Substitutions in an antibody Fv against a Rhizobium cupin

The starting design is an antibody Fv modelled against the strands and loops of a mannose-6-phosphate isomerase-like protein (cupin superfamily) from Rhizobium giardinii. All structures and outcomes described here come from computation, not measurement.

Target sequence: MIIIVEEDMRREEATPHGKIGMSTAFRLTADIPNRTLEFRKRILHPGSAIGAHLIDHDEVYYVISGEGEVFSNEQAQSLGPGMMAYLYRGDAVGIRQIGDAPLEMIISYPLENR

Starting design: VH: QVQLQESGAELVRPGASVKLSCKASGYGFTGNYMNWVKQRPGQGLEWIGNILPYNGNTNYNQKFKDKATLTVDKSSNTAYIQLSSPTSEDSAVYYCTRTSGFKYYWGQGTTLTVSA VL: DIQLTQSPALMSASPGEKVTMTCSASSSIYYIYWYQQKPRSSPKPWIYLTSELASGVPARFSGSGSGTSYSLTISSMEAEDAATYYCQQEYGYRLTFGGGTKLELK

Folding the sequences together gives this model.
Amino acid sequence: MIIIVEEDMRREEATPHGKIGMSTAFRLTADIPNRTLEFRKRILHPGSAIGAHLIDHDEVYYVISGEGEVFSNEQAQSLGPGMMAYLYRGDAVGIRQIGDAPLEMIISYPLENR
Amino acid sequence: QVQLQESGAELVRPGASVKLSCKASGYGFTGNYMNWVKQRPGQGLEWIGNILPYNGNTNYNQKFKDKATLTVDKSSNTAYIQLSSPTSEDSAVYYCTRTSGFKYYWGQGTTLTVSA
Amino acid sequence: DIQLTQSPALMSASPGEKVTMTCSASSSIYYIYWYQQKPRSSPKPWIYLTSELASGVPARFSGSGSGTSYSLTISSMEAEDAATYYCQQEYGYRLTFGGGTKLELK
Repeated sequence: MIIIVEEDMRREEATPHGKIGMSTAFRLTADIPNRTLEFRKRILHPGSAIGAHLIDHDEVYYVISGEGEVFSNEQAQSLGPGMMAYLYRGDAVGIRQIGDAPLEMIISYPLENR
Repeated sequence: QVQLQESGAELVRPGASVKLSCKASGYGFTGNYMNWVKQRPGQGLEWIGNILPYNGNTNYNQKFKDKATLTVDKSSNTAYIQLSSPTSEDSAVYYCTRTSGFKYYWGQGTTLTVSA
Repeated sequence: DIQLTQSPALMSASPGEKVTMTCSASSSIYYIYWYQQKPRSSPKPWIYLTSELASGVPARFSGSGSGTSYSLTISSMEAEDAATYYCQQEYGYRLTFGGGTKLELK
């Protein structure tokens, strides 16, 4: 059993997939040996977004606080606290922060084994 | 594809309250903010304010906070702007515009004329 | 709120000339939008996210910039490019527009 404290993983960085603003990343599972899934926390600062990108695995976005606009291909939907988007492999996906508050979210997806 | 259909041109007398509408189609209405923009003849674009249909939250340009009231009807995918106590200074084209993803979509504009 | 200052307010260019206009923000932002507007028409989205051309925009247009300084460039002026161009920002979902740059055919 491995315990990770999120504050030890805090990094300020440009948002993934297009560098559309800044985010606070917590790559909670990054250093876990032989991991088979990713579980990350990310805070999108006001005005920022994870840009459109093709995903090669199913993926979830879960909102802890704030609001976002999740997009998948040509569709978009608002997400608020307690809502989750399930995103399918092969789709072009992303999420933009909306409203005045930062968007605090969980991102998780399976990893392919060898 | 997002399409925004605004209500028709209005001619009103000073002081007669007026309500303009903007109906959205193509994508989910609740996805992001609906904005209202004013343009007087020969002038630039002025942001009036916006509303997030998801939760009804509004932001107003301070200049318009006592002039304009923004509302939505989620069941009909329609946003509204109500102008209180119109004067000749309110004569303009009023646009609705919204983003989906990072692309802005604009209505055709509604011309409001306030005449004595 | 973030003020946008466009420069110049008025300019003219002959066919084939390179055109550059600027939009300055009062504080740092991540990206900007540009619109083209012709008389008696609604504003048309022209450039998104600083540099992404809207559908149907000719490749002679480009956008660039970061922080407080942004620009729109036409590599070779054409008659149909005569219009007023507005920049717009959306930081904090409070929109502001620049005052516009009117581009005339010389």

Numbering runs sequentially along each chain rather than by an antibody scheme. Antibody residues are marked heavy or light; all others belong to the target.

In the starting pose, CDR-H3 and CDR-L3 converge on target Arg96. Light Glu90 forms a salt bridge with it, heavy Thr99 and light Tyr93 hydrogen-bond to it, and heavy Phe102 lies against it and against Ile20 and Ala49. CDR-L1 covers Ile20, Gly21 and Gly47, while CDR-H1 meets the stretch from Glu74 to Ser78. Each design below is made from, and compared with, the best one so far, called the parent.

1. Heavy Gly101Glu + light Tyr33Phe is predicted to be helpful. In CDR-H3, heavy Gly101 makes backbone hydrogen bonds to Glu69 and Arg96; the glutamate instead rests against Phe71. In CDR-L1, light residue 33 loses its hydroxyl and its faint contact with Arg96. The pose shifts, and CDR-H1 gains contacts with Glu67, Gln75 and Ala76, while others disappear, including the bond from heavy Thr99 to Arg96. The benefit may come from this reseating, but neither substitution can be credited alone. Both are carried forward in the new parent.

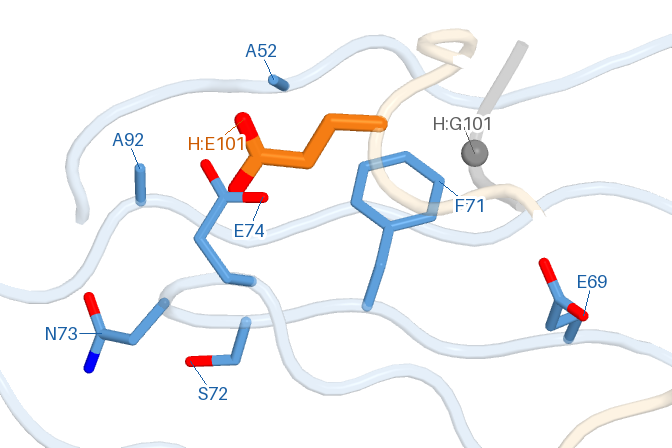
Heavy Gly101Glu is shown with the old residue in gray, the new in orange, and target residues, including Glu69, Phe71 and Asn73, in blue. Only one of the repeated predictions is pictured each time, with dashes for its possible hydrogen bonds; the text follows the consensus of the predictions, so the two can differ.

2. Heavy Ser100Tyr + heavy Tyr105Asp is computed to be strongly unfavorable. In the parent's CDR-H3, heavy Ser100 sits against Glu74 and hydrogen-bonds to the Gln75 backbone, while heavy Tyr105 grazes Glu74. The new design cannot be placed reliably on the target. A bulky ring may crowd the serine's site, and aspartate may repel Glu74, but the two effects cannot be separated.

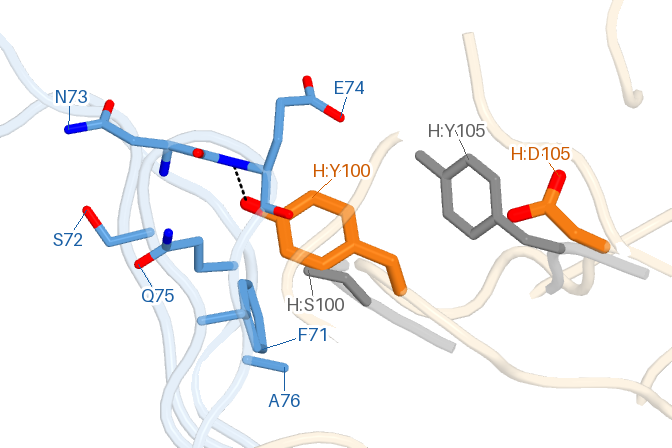
Heavy Ser100Tyr + heavy Tyr105Asp is shown beside the target segment from Phe71 to Ala76.

3. Heavy Arg98Leu + light Leu49Phe is predicted to be very harmful. Heavy Arg98, in CDR-H3, hydrogen-bonds to the Glu74 backbone, which a leucine side chain cannot do. Light Leu49, in CDR-L2, makes a nonpolar contact with Ile20, where phenylalanine may fit less well. Either change could explain why no dependable pose emerges.

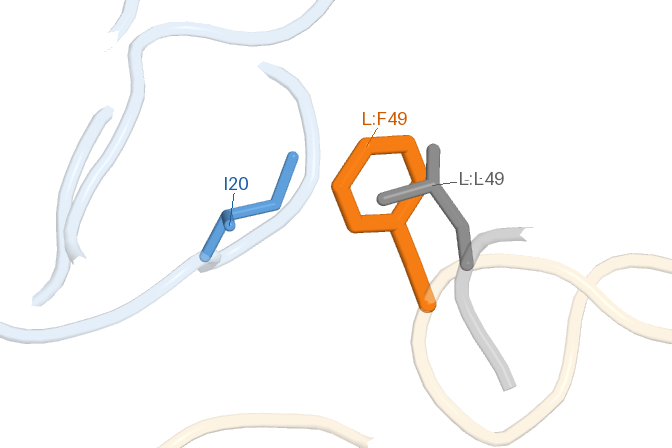
Light Leu49Phe is shown next to target Ile20.

4. The pair heavy Glu101Arg + light Tyr93Arg is computed to be highly unfavorable, and its placement is uncertain. In the parent, heavy Glu101 touches Phe71, and light Tyr93 in CDR-L3 hydrogen-bonds to Glu69 and leans on Ile98. Although the site has several acidic residues, long cationic side chains may fail to reproduce this packing or may approach Arg96 too closely.

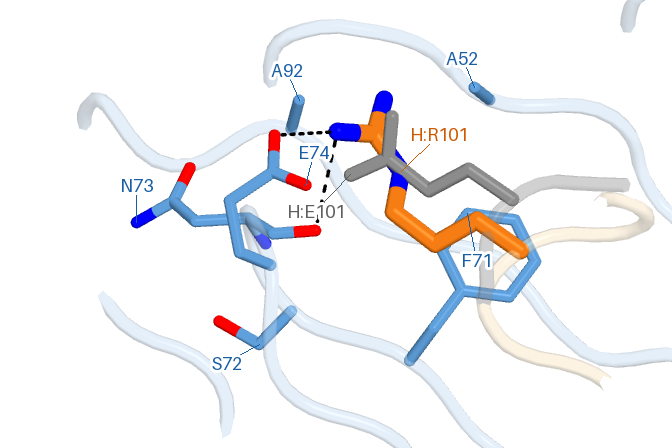
Heavy Glu101Arg appears with target Ala52, Phe71, Asn73 and Glu74.

5. On its own, light Leu49Asp is predicted to be very harmful. The leucine's contact with Ile20 pairs hydrocarbon with hydrocarbon, whereas aspartate is shorter, charged and costly to remove from water. This mismatch plausibly accounts for the lack of a well-defined complex.

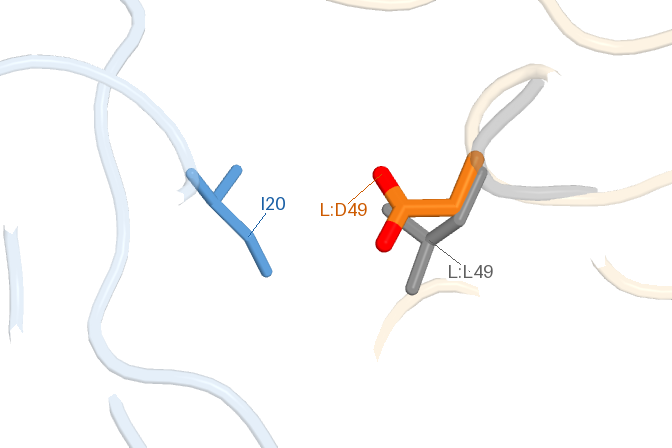
Light Leu49Asp is overlaid on the parent's pose beside target Ile20.

6. Heavy Tyr105Arg is computed to be favorable. The tyrosine's marginal contact with Glu74 becomes a salt bridge. Heavy Arg98 also gains a salt bridge to Glu74, and heavy Val2 in the framework comes into contact with it. A flexible, positive side chain seems to help gather these residues around the carboxylate. This design becomes the parent, retaining the substitutions of design 1.

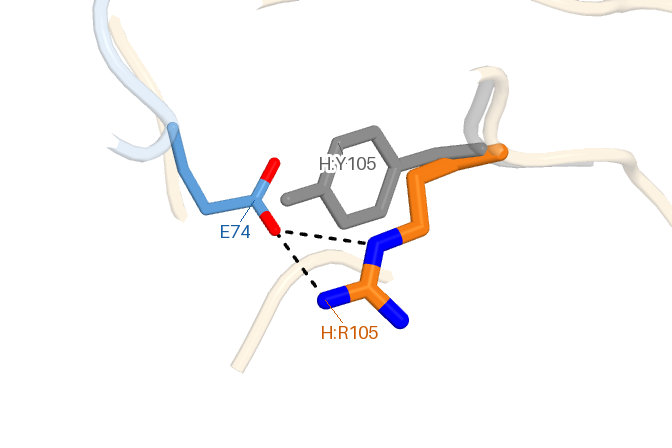
Heavy Tyr105Arg is shown with target Glu74.

7. Heavy Ser100Gln is predicted to be severely harmful. In the new parent, the serine hydrogen-bonds to the backbone of Asn73 and Gln75 while lying against Glu74. Glutamine is also polar, but probably reaches too far to bond at such close range, and the design finds no convincing pose.

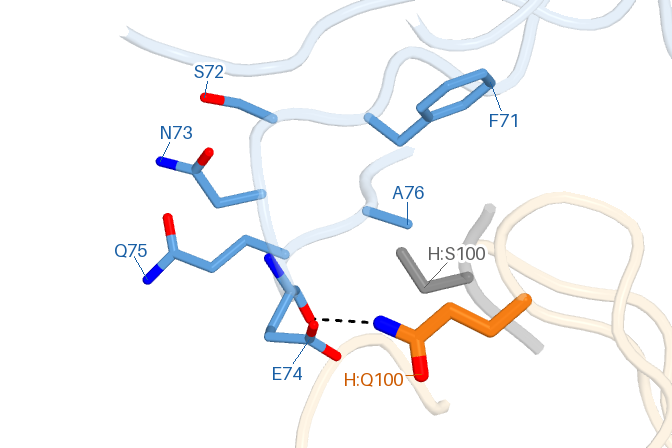
Heavy Ser100Gln is shown near target Asn73, Glu74 and Gln75.

8. Light Gly92Thr, in CDR-L3, is computed to be unfavorable. The backbone-to-backbone hydrogen bond with Gly99 survives, and threonine adds packing against that residue, so the contacts do not explain the decline. The loop may simply prefer glycine's conformational freedom. The parent is kept.

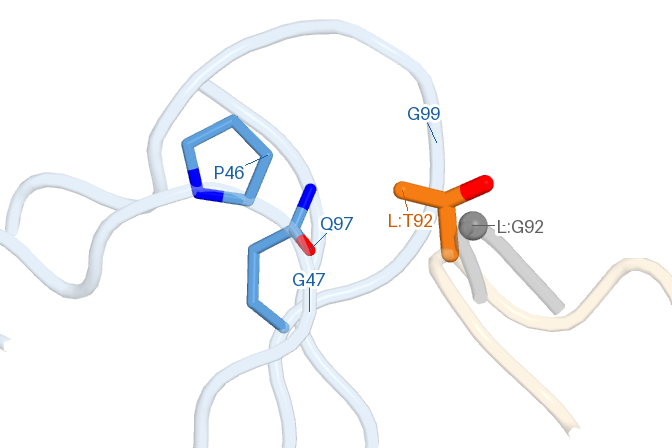
Light Gly92Thr appears with target Pro46, Gly47, Gln97 and Gly99.

9. Together, heavy Ser100Lys + heavy Glu101Asn are predicted to be very harmful, leaving the pose unresolved. Both original residues hydrogen-bond to the Asn73 backbone, and heavy Glu101 also fits against Ala52 and Phe71. Lysine may be too long for the serine's place, or asparagine too short for the glutamate's.

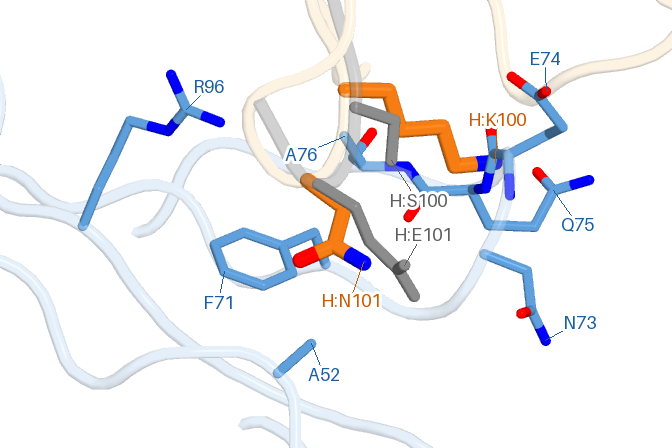
Heavy Ser100Lys + heavy Glu101Asn is overlaid on the parent's pose near target Ala52, Phe71, Asn73 and Gln75.

10. Light Tyr31Trp is computed to be strongly unfavorable. This CDR-L1 tyrosine rests on Ile20, and with tryptophan the Fv has no reliable placement. Aromatic character alone appears insufficient; the larger ring may not fit the same space.

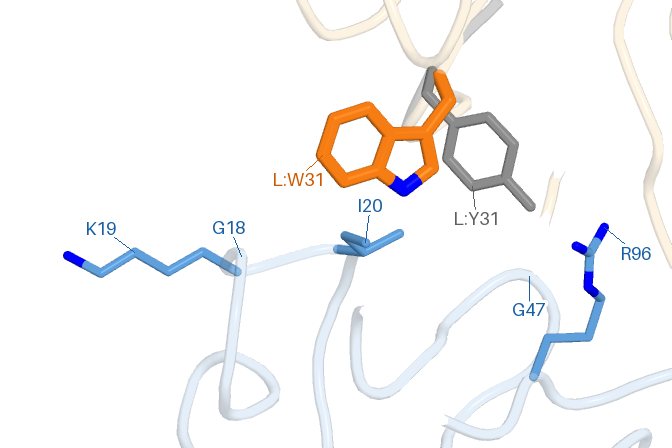
Light Tyr31Trp is superimposed on the parent's pose with target Lys19, Ile20 and Gly47.

11. Heavy Arg98Leu + light Tyr31Gly is predicted to be highly harmful. It removes both an arginine that holds Glu74, by a salt bridge and a bond to its backbone, and a ring that covers Ile20. No trustworthy complex results, and either loss could be responsible.

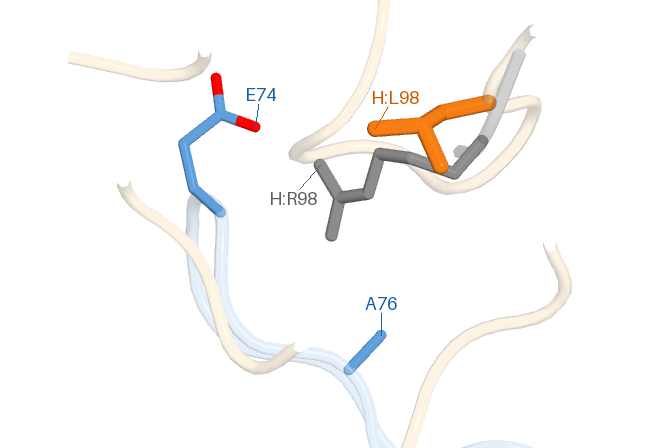
Heavy Arg98Leu is overlaid on the parent's pose beside target Glu74 and Ala76.

12. Heavy Ser100Thr is computed to be very unfavorable. Threonine retains a hydroxyl that could in principle bond to the Asn73 and Gln75 backbone, yet the pose becomes uncertain. Its extra methyl group suggests crowding, an explanation consistent with the larger glutamine, lysine and tyrosine as well.

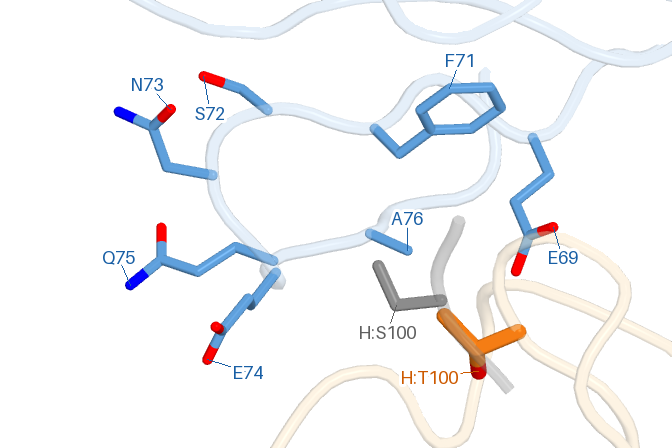
Heavy Ser100Thr is shown with target Glu69 and the segment from Phe71 to Ala76.

13. The combination heavy Phe102Ala + light Tyr93Lys is predicted to be severely harmful. In CDR-H3, heavy Phe102 spans Ile20, Ala49, Phe71 and Arg96, a surface alanine is too small to cover, while light Tyr93 lies against Ile98. Losing either ring might account for the absence of a settled pose.

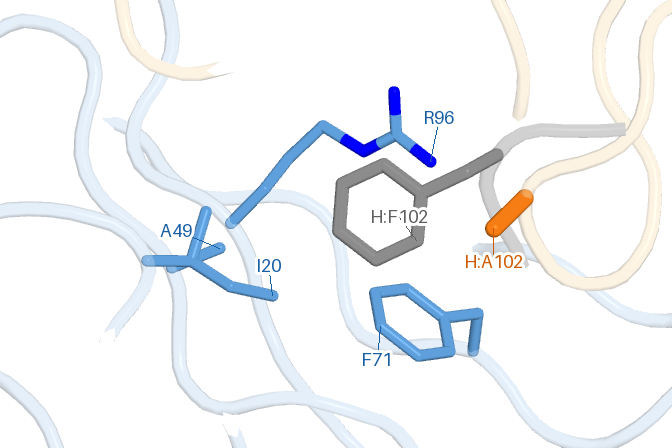
Heavy Phe102Ala is superimposed on the parent's pose among target Ile20, Ala49, Phe71 and Arg96.

14. Heavy Glu101Trp is computed to be strongly unfavorable. Tryptophan keeps contact with Ala52 and Phe71, reaches Gly51 and Gly94 through Arg96, and bonds through its backbone to Glu69. However, it gives up Asn73, while heavy Val2 leaves Glu74 and heavy Gly28 loses its bond to Gln75. Heavy Asn32 trades packing against Ala76 for a hydrogen bond. The broader contact apparently fails to compensate for disturbing the fit along Asn73 to Gln75.

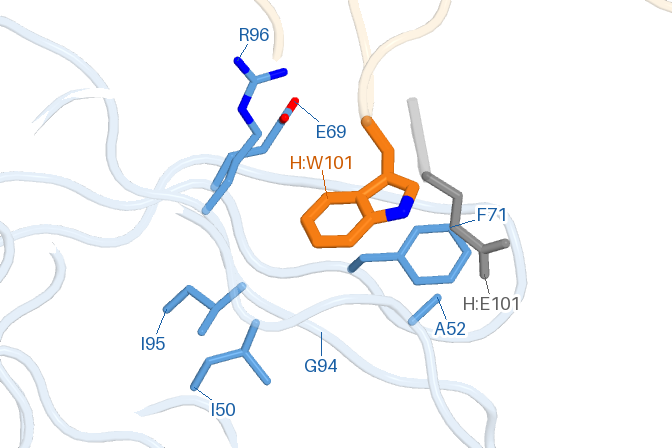
Heavy Glu101Trp appears among target Ala52, Glu69, Phe71, Ile95 and Arg96.

15. Heavy Tyr27Lys + light Tyr93Lys is predicted to be very harmful, with no clear bound arrangement. Heavy Tyr27, in CDR-H1, only brushes Glu74 and Gln75, whereas light Tyr93 sits against Ile98. Every design with a positive charge at light position 93 fares badly, but each includes another substitution, so the cause remains open.

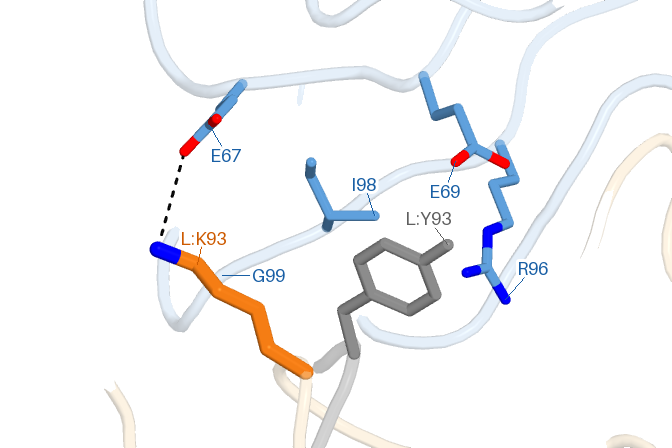
Light Tyr93Lys is shown with target Glu67, Glu69, Arg96 and Ile98.

The best design overall is design 6, carrying heavy Gly101Glu + heavy Tyr105Arg + light Tyr33Phe. It is computed to be far more favorable than the start, and its interface is predicted with confidence.

Final design: VH: QVQLQESGAELVRPGASVKLSCKASGYGFTGNYMNWVKQRPGQGLEWIGNILPYNGNTNYNQKFKDKATLTVDKSSNTAYIQLSSPTSEDSAVYYCTRTSEFKYRWGQGTTLTVSA VL: DIQLTQSPALMSASPGEKVTMTCSASSSIYYIFWYQQKPRSSPKPWIYLTSELASGVPARFSGSGSGTSYSLTISSMEAEDAATYYCQQEYGYRLTFGGGTKLELK

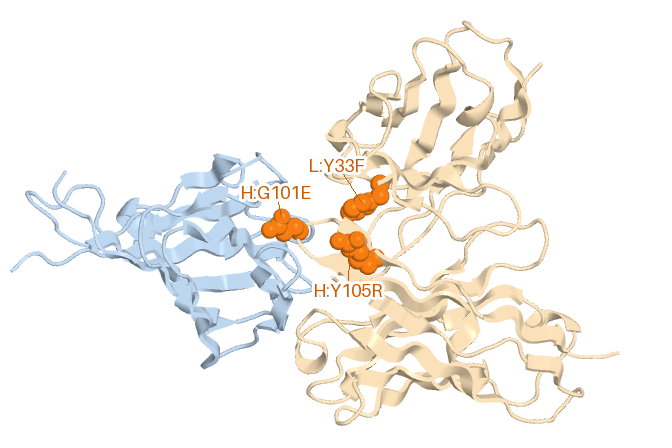
The whole final complex is shown with the target in pale blue, the Fv in pale orange and the substituted side chains as orange spheres.

For this target, the predictions favor a CDR-H3 fitted closely to Asn73, Glu74 and Gln75. Arginines at heavy 98 and 105 pair with Glu74, a small serine at heavy 100 bonds to the target backbone, and glutamate at heavy 101, introduced only alongside light Phe33, touches Ala52, Phe71 and Asn73. Around Ile20, they favor leucine at light 49 and tyrosine at light 31; opposite Gly99, glycine at light 92. Heavy Phe102, light Tyr93, the hydrogen bonds of CDR-H1 and the salt bridge from light Glu90 to Arg96 also support the modelled interface, though none is tested alone. The predictions argue against enlarging heavy Ser100, putting aspartate beside Ile20, or placing tryptophan at heavy 101 or light 31, and more tentatively against a positive charge at light 93.